# Side-chain edits in a minibinder against TerB

The target was the tellurite resistance protein TerB from Streptomyces.

Target sequence: MRRAPSELAFELKEIITLLETSLSREAREVTAERICDWCHSFDRREVRVVAALLSSAVAVEPERGCRESELNALSELTASGLVEAEDLASLRELRRDLLTEPDAEHYDYLVGE

Starting binder sequence: PRREGRSRPMTEEEIAQLIREHPELAQGFRLFRSGKYAELREARRRAHREFGLSDEEFIHVLILSA

Computed backbone of the complex, before any changes:
């Protein structure tokens, strides 16, 4: 499924857009949902890069709905067992008190508290 | 020479060589992972402005640095 090189580059390029908050909230949300859909197709190094990018995006995401989608995608990535604790370092900047209860549960699981 | 004006994307091998010649390309990701979170965004800007890398090429820098 993911063995097509051109498709890999496309999916990974889309992830970088999460670092640009000038994109519409809908575009950021759709990107997170696509990552979640494709999370099982990434290899080890790709998973680690995607996790680091998502962690950074979550930490600076102003829109609650987008942040929820980003946290969900990050949780699905960690289910692979390939994510390292250092890939999630940016989550320490996230204000837990701003999260919905389901998102706070994802956050607590991700930071290992 | 810089990668300005390229008509084709760099191969993974070419990017690996660029990282060997300019190890600072990978440093932003390492600094990010150590807790300096803004360094990833700065590394992306630097990759574009100083080395002419597209976002796709920058992603390959990150993969090779992981």
């Amino acid at each position: 499924m993911r063995r097509a090189p051109s498709e890999l580059a496309f999916e990974l390029k889309e992830i970088i857009t999460l670092l640009e908050t000038s994109l519409s909230r809908e575009a950021r949300e759709v990107t997170a949902e696509r990552i979640c859909d494709w999370c099982h197709s990434f290899d080890r190094r790709e998973v680690r890069v995607v996790a680091a990018l998502l962690s950074s995006a979550v930490a600076v995401e102003p829109e609650r709905g987008c942040r929820e989608s980003e946290l969900n995608a990050l949780s699905e990535l960690t289910a692979s067992g390939l994510v390292e604790a250092e890939d999630l370092a940016s989550l320490r900047e996230l204000r837990r008190d701003l999260l919905t209860e389901p998102d706070a549960e994802h956050y607590d699981y991700l930071v290992g508290e | 020479p810089r990668r300005e004006g390229r008509s084709r994307p760099m191969t993974e091998e070419e990017i690996a060589q660029l990282i060997r010649e300019h190890p600072e390309l990978a440093q932003g990701f390492r600094l990010f992972r150590s807790g300096k979170y803004a360094e990833l965004r700065e590394a992306r800007r630097r990759a574009h402005r100083e080395f002419g890398l597209s976002d796709e090429e920058f992603i390959h820098v990150l993969i090779l640095s992981a």

The structures and outcomes here were computed rather than measured, so read every effect on binding as a prediction.

## The nonpolar contacts of helices 2 and 4

With F32L, in binder helix 2, the modelled complex seemed more tightly bound than the starting one. Phenylalanine had rested against target A52 and S56. Leucine kept A52, reached target L53 and made a backbone hydrogen bond to S56, suggesting that a smaller, branched side chain fitted this patch better than a ring. Elsewhere, binder F29 gained target R48 and binder F58 lost target I16. This mutant became the baseline, the design on which further edits were made.

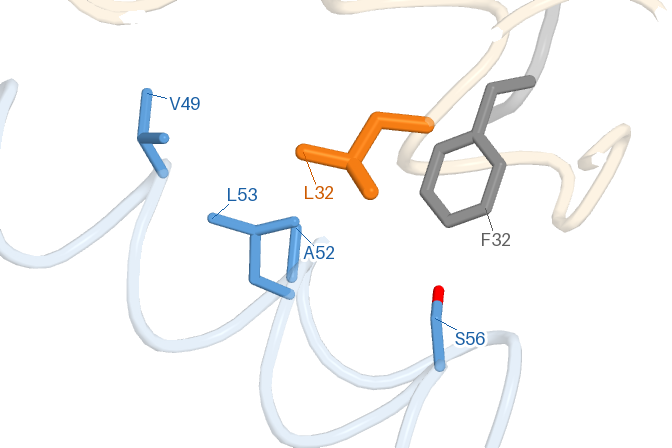
F32L beside target V49, A52, L53 and S56, with the old side chain in gray (overlaid on the new pose), the new one in orange and target residues in blue. These views use one predicted model apiece and draw its polar contacts as dashes; only those that persist from model to model count as bonds in the text.

In the I63Y mutant, on helix 4, interaction with the target was predicted to be disfavoured. Isoleucine had touched target R45, E46 and V49. Tyrosine added target L8 and a hydrogen bond to target D43 but gave up V49, a nonpolar contact that may have mattered more than the additions.

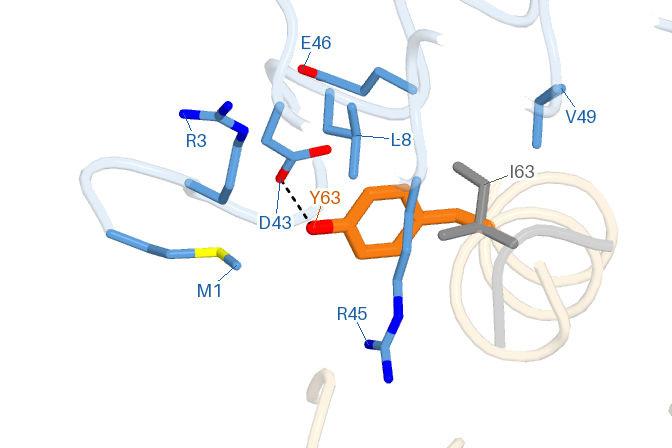
I63Y with target L8, D43, R45, E46 and V49.

L64W, one position along, was expected to make the binder less potent than the baseline at binding TerB. Leucine had only grazed target R45, whereas tryptophan lay against it. That closer contact did not explain the loss.

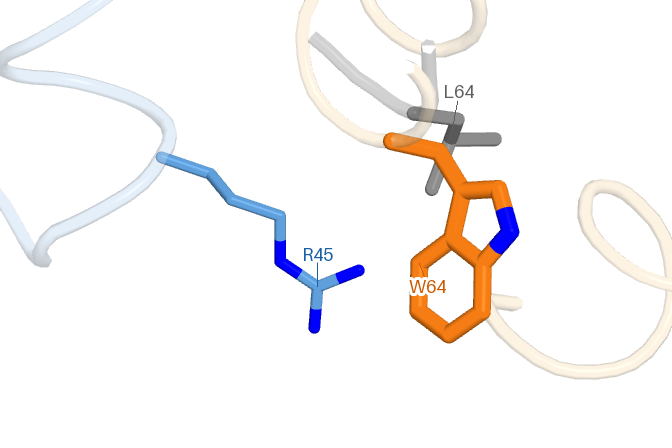
L64W next to target R45.

Introduced into the baseline, I59L produced a predicted loss in binding. On helix 4, isoleucine had spanned target L12 and I16, while leucine held only L12. The two side chains are the same size but branch at different carbons, so shape probably made the difference.

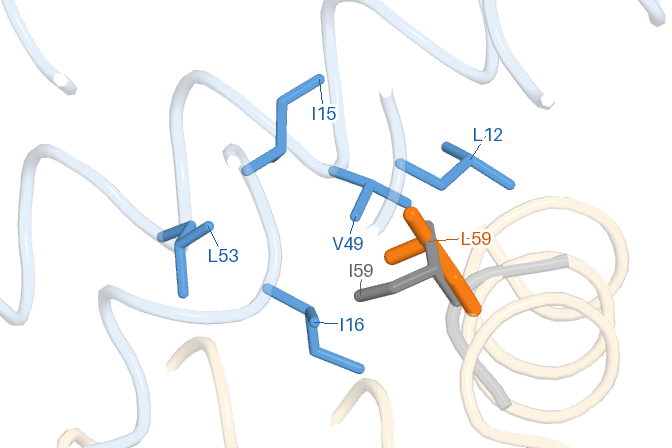
I59L among target L12, I15, I16, V49 and L53.

With I59R, the modelled complex also seemed more loosely bound. The mutant could not be placed reliably on the target, leaving its contacts unknown. A long, charged side chain was plausibly a poor partner for target L12 and I16, the nonpolar pair that isoleucine had covered.

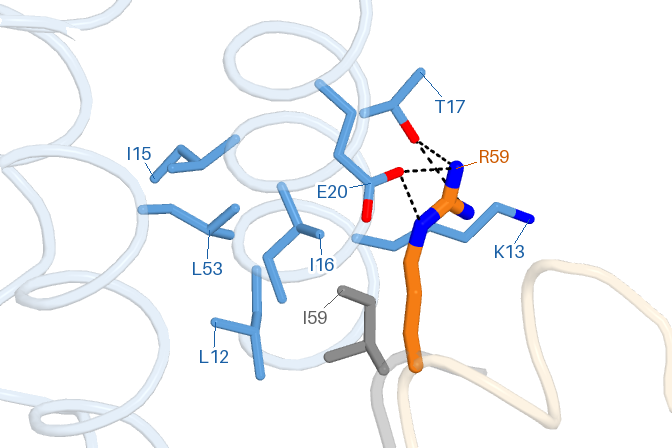
I59R near target L12, K13, I16 and E20.

## Helix 2 and the start of helix 4

Under the R33Q edit, in helix 2, interaction with the target was predicted to be favoured. Arginine had touched target E86 and D87 and formed a salt bridge with E86, but it also sat near the positive charge of target R48. Neutral glutamine made a hydrogen bond to D87 instead. Relief from repulsion may have outweighed the lost salt bridge, and R33Q joined F32L in the baseline.

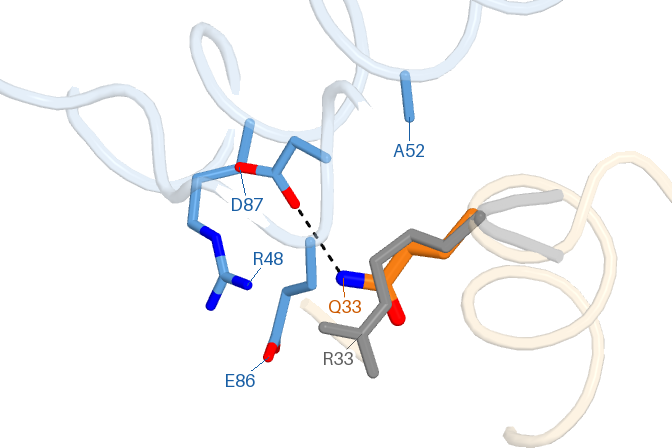
R33Q with target R48, A52, E86 and D87.

L32Q was expected to render the binder far less potent than this new baseline at binding TerB. Leucine had nestled against target A52 and L53, while the mutant gave no dependable model of the complex. A polar amide is costly to bury without hydrogen-bond partners, which may have been the trouble here.

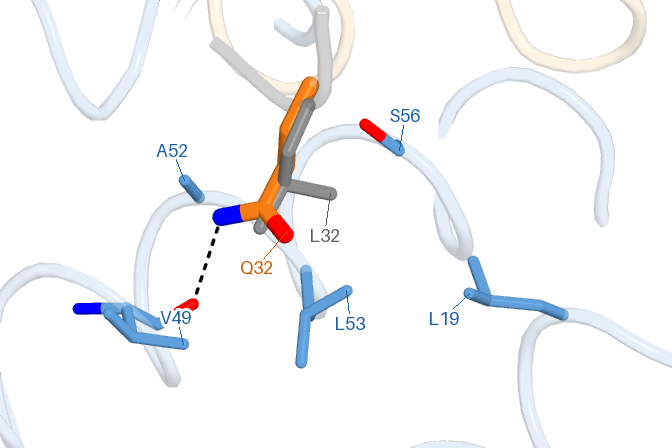
L32Q near target V49, A52, L53 and S56.

Placed at the start of helix 4, D55Y produced a loss in computed binding. Aspartate had touched target K13. Tyrosine kept that contact and added target T17, while binder Y37 gained target L53. Removing a negative charge near a lysine may have hurt, though the contacts alone did not account for the result.

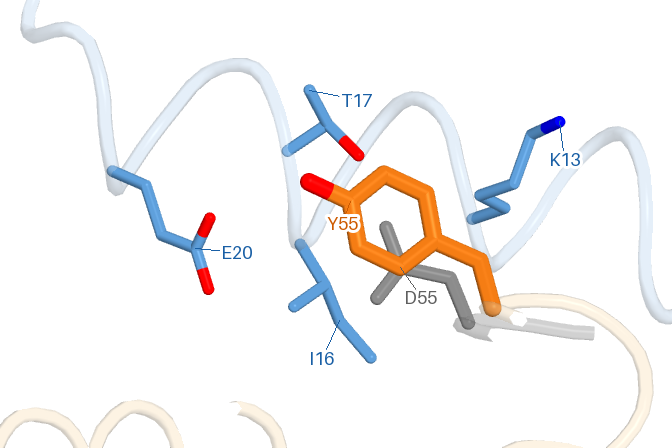
D55Y beside target K13, I16, T17 and E20.

## Helix 3 and the surface around target E20

With R41H, in helix 3, the modelled complex seemed about as tightly bound as before. Arginine had leaned on target E20. Histidine touched target I16, L19 and E20 and hydrogen-bonded to E20, yet the extra contacts brought no clear benefit, and the baseline kept R41.

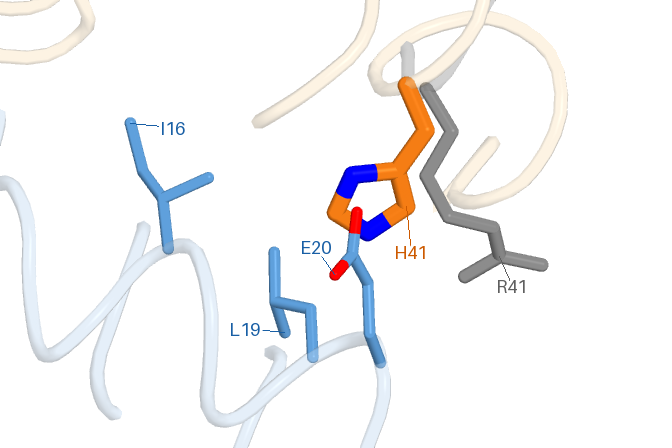
R41H with target I16, L19 and E20.

In the R44Y mutant, a helical turn further on, interaction was predicted to be disfavoured. Arginine had lain against target I16 and formed a salt bridge with target E20, whereas tyrosine merely brushed E20. Binder D55 gained a salt bridge to target K13 and binder I59 reached target A9, but these apparently did not make up for losing both packing and charge pairing at position 44.

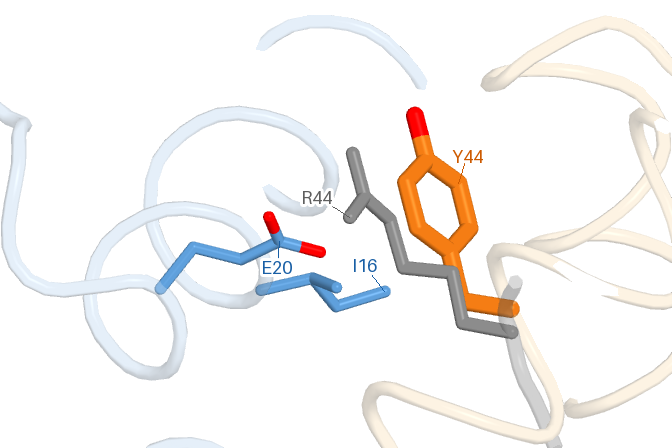
R44Y beside target I16 and E20.

Y37R, also in helix 3, was expected to make the binder more potent than the baseline at binding TerB. Tyrosine had contacted target S56 and V60, with a hydrogen bond to the S56 backbone. Arginine kept V60, hydrogen-bonded to S56, packed against target L19 and added hydrogen bonds to the backbone of target L18 and L19. Its reach and multiple donor groups probably let it link these two stretches of the target. The edit was carried forward with F32L and R33Q.

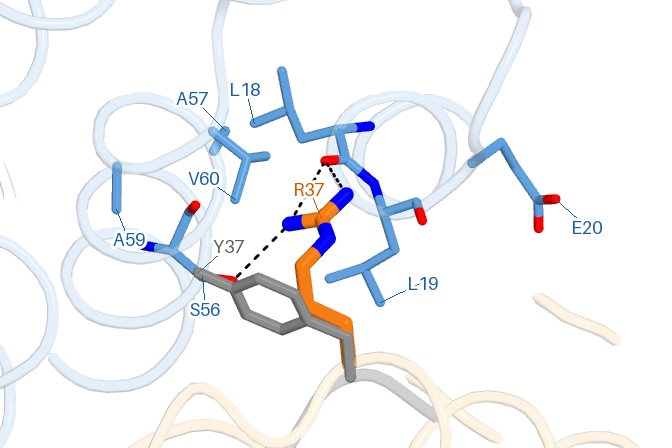
Y37R among target L18, L19, S56 and V60.

## Across the helical face

Introduced into that baseline, L32Y produced a large predicted loss in binding. Leucine had fitted against target A52 and L53, but no trustworthy placement emerged for the mutant. Taken with phenylalanine and glutamine, tyrosine suggested that this helix 2 position needed a side chain both compact and nonpolar.

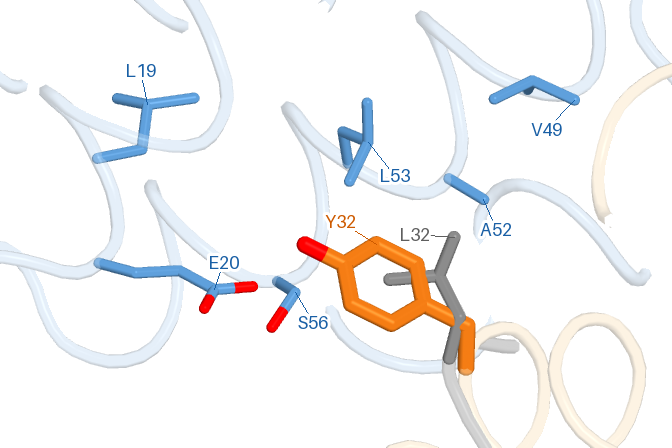
L32Y near target L19, A52, L53 and S56.

With R44M, the modelled complex seemed about as tightly bound as the baseline. Methionine exchanged arginine's contact with target I16 and salt bridge to target E20 for packing against target L19, while binder E12 gained a salt bridge to target R45. The E20 bridge thus appeared replaceable, perhaps because methionine, unlike tyrosine, found other packing. The baseline retained R44.

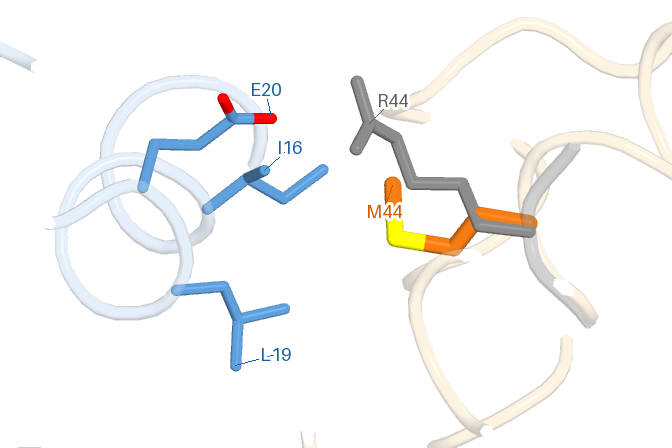
R44M with target I16, L19 and E20.

Under the I63D edit, interaction with the target was predicted to be strongly disfavoured. Isoleucine had covered target R45, E46 and V49, and the mutant's binding position was too uncertain to read contacts from. Aspartate would offer V49 little nonpolar surface and bring a negative charge near E46, either of which could have contributed.

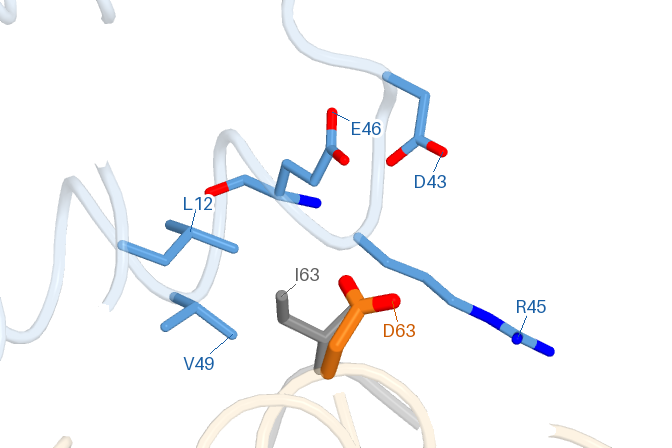
I63D near target D43, R45, E46 and V49.

F51Y, in helix 3, was expected to leave the binder about equally potent at binding TerB. Neither ring made a lasting contact with the target, so the added hydroxyl presumably had little to act on. The edit was not kept.

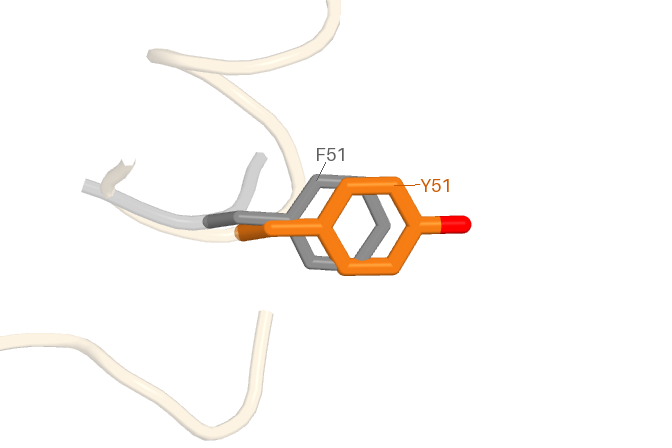
F51Y, with no target residue close enough to be drawn.

Made in helix 2 of the baseline, F29Y produced a loss in computed binding. Phenylalanine had pressed against target R48 and V49. Tyrosine kept V49 and hydrogen-bonded to target D87 but lost R48. A hydroxyl must shed water to form such a bond, so the gain may have been too small to repay the lost packing.

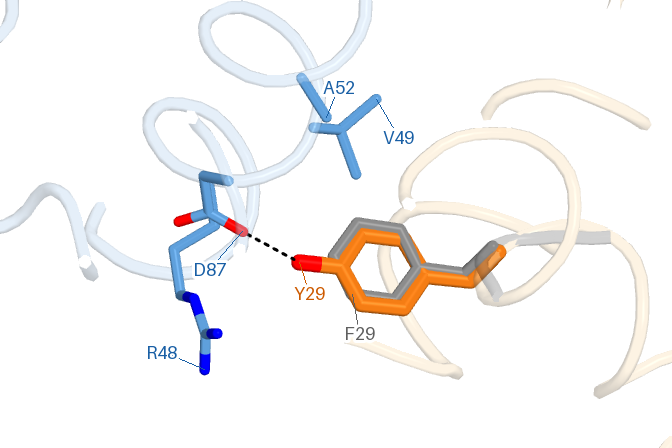
F29Y with target R48, V49, A52 and D87.

## The interface as a whole

The best design carried F32L, R33Q and Y37R. Its predicted binding was far better than that of the starting design, and its interface was modelled with confidence.

Final binder sequence: PRREGRSRPMTEEEIAQLIREHPELAQGFRLLQSGKRAELREARRRAHREFGLSDEEFIHVLILSA

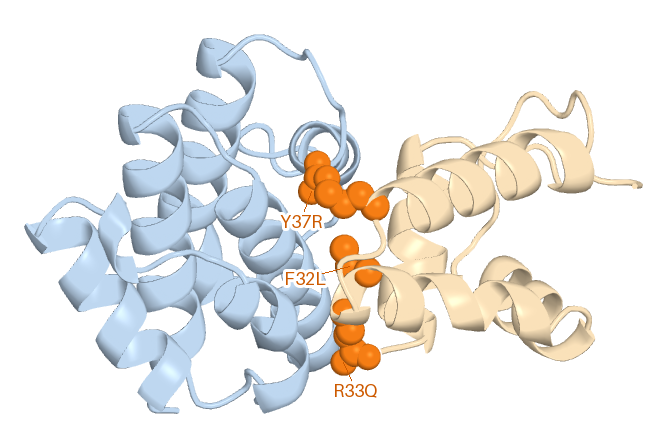
The whole final complex, with the target in pale blue, the binder in pale orange and the side chains changed by F32L, R33Q and Y37R as orange spheres.

The predictions favoured a binder that met TerB's nonpolar surface with closely fitting shapes. On helix 2, that meant phenylalanine at 29 against target R48 and V49, and leucine at 32 against target A52 and L53. On helix 4, it meant isoleucine at 59 across target L12 and I16, and isoleucine at 63 against target R45, E46 and V49. Binder L40 and L62 added packing but were never varied.

Among the polar contacts, the models preferred neutral glutamine to arginine at 33, near target R48 and D87, and arginine to tyrosine at 37, within reach of target S56 and the backbone of L18 and L19. Binder position 44 accepted the long, flexible chain of either arginine or methionine.

The predictions argued against rings or glutamine at binder position 32, leucine or arginine at 59, aspartate at 63, tryptophan at 64, and tyrosine at 29, 44, 55 or 63. On this target, they generally favoured keeping a good nonpolar fit over trading it for extra bulk or another hydrogen bond.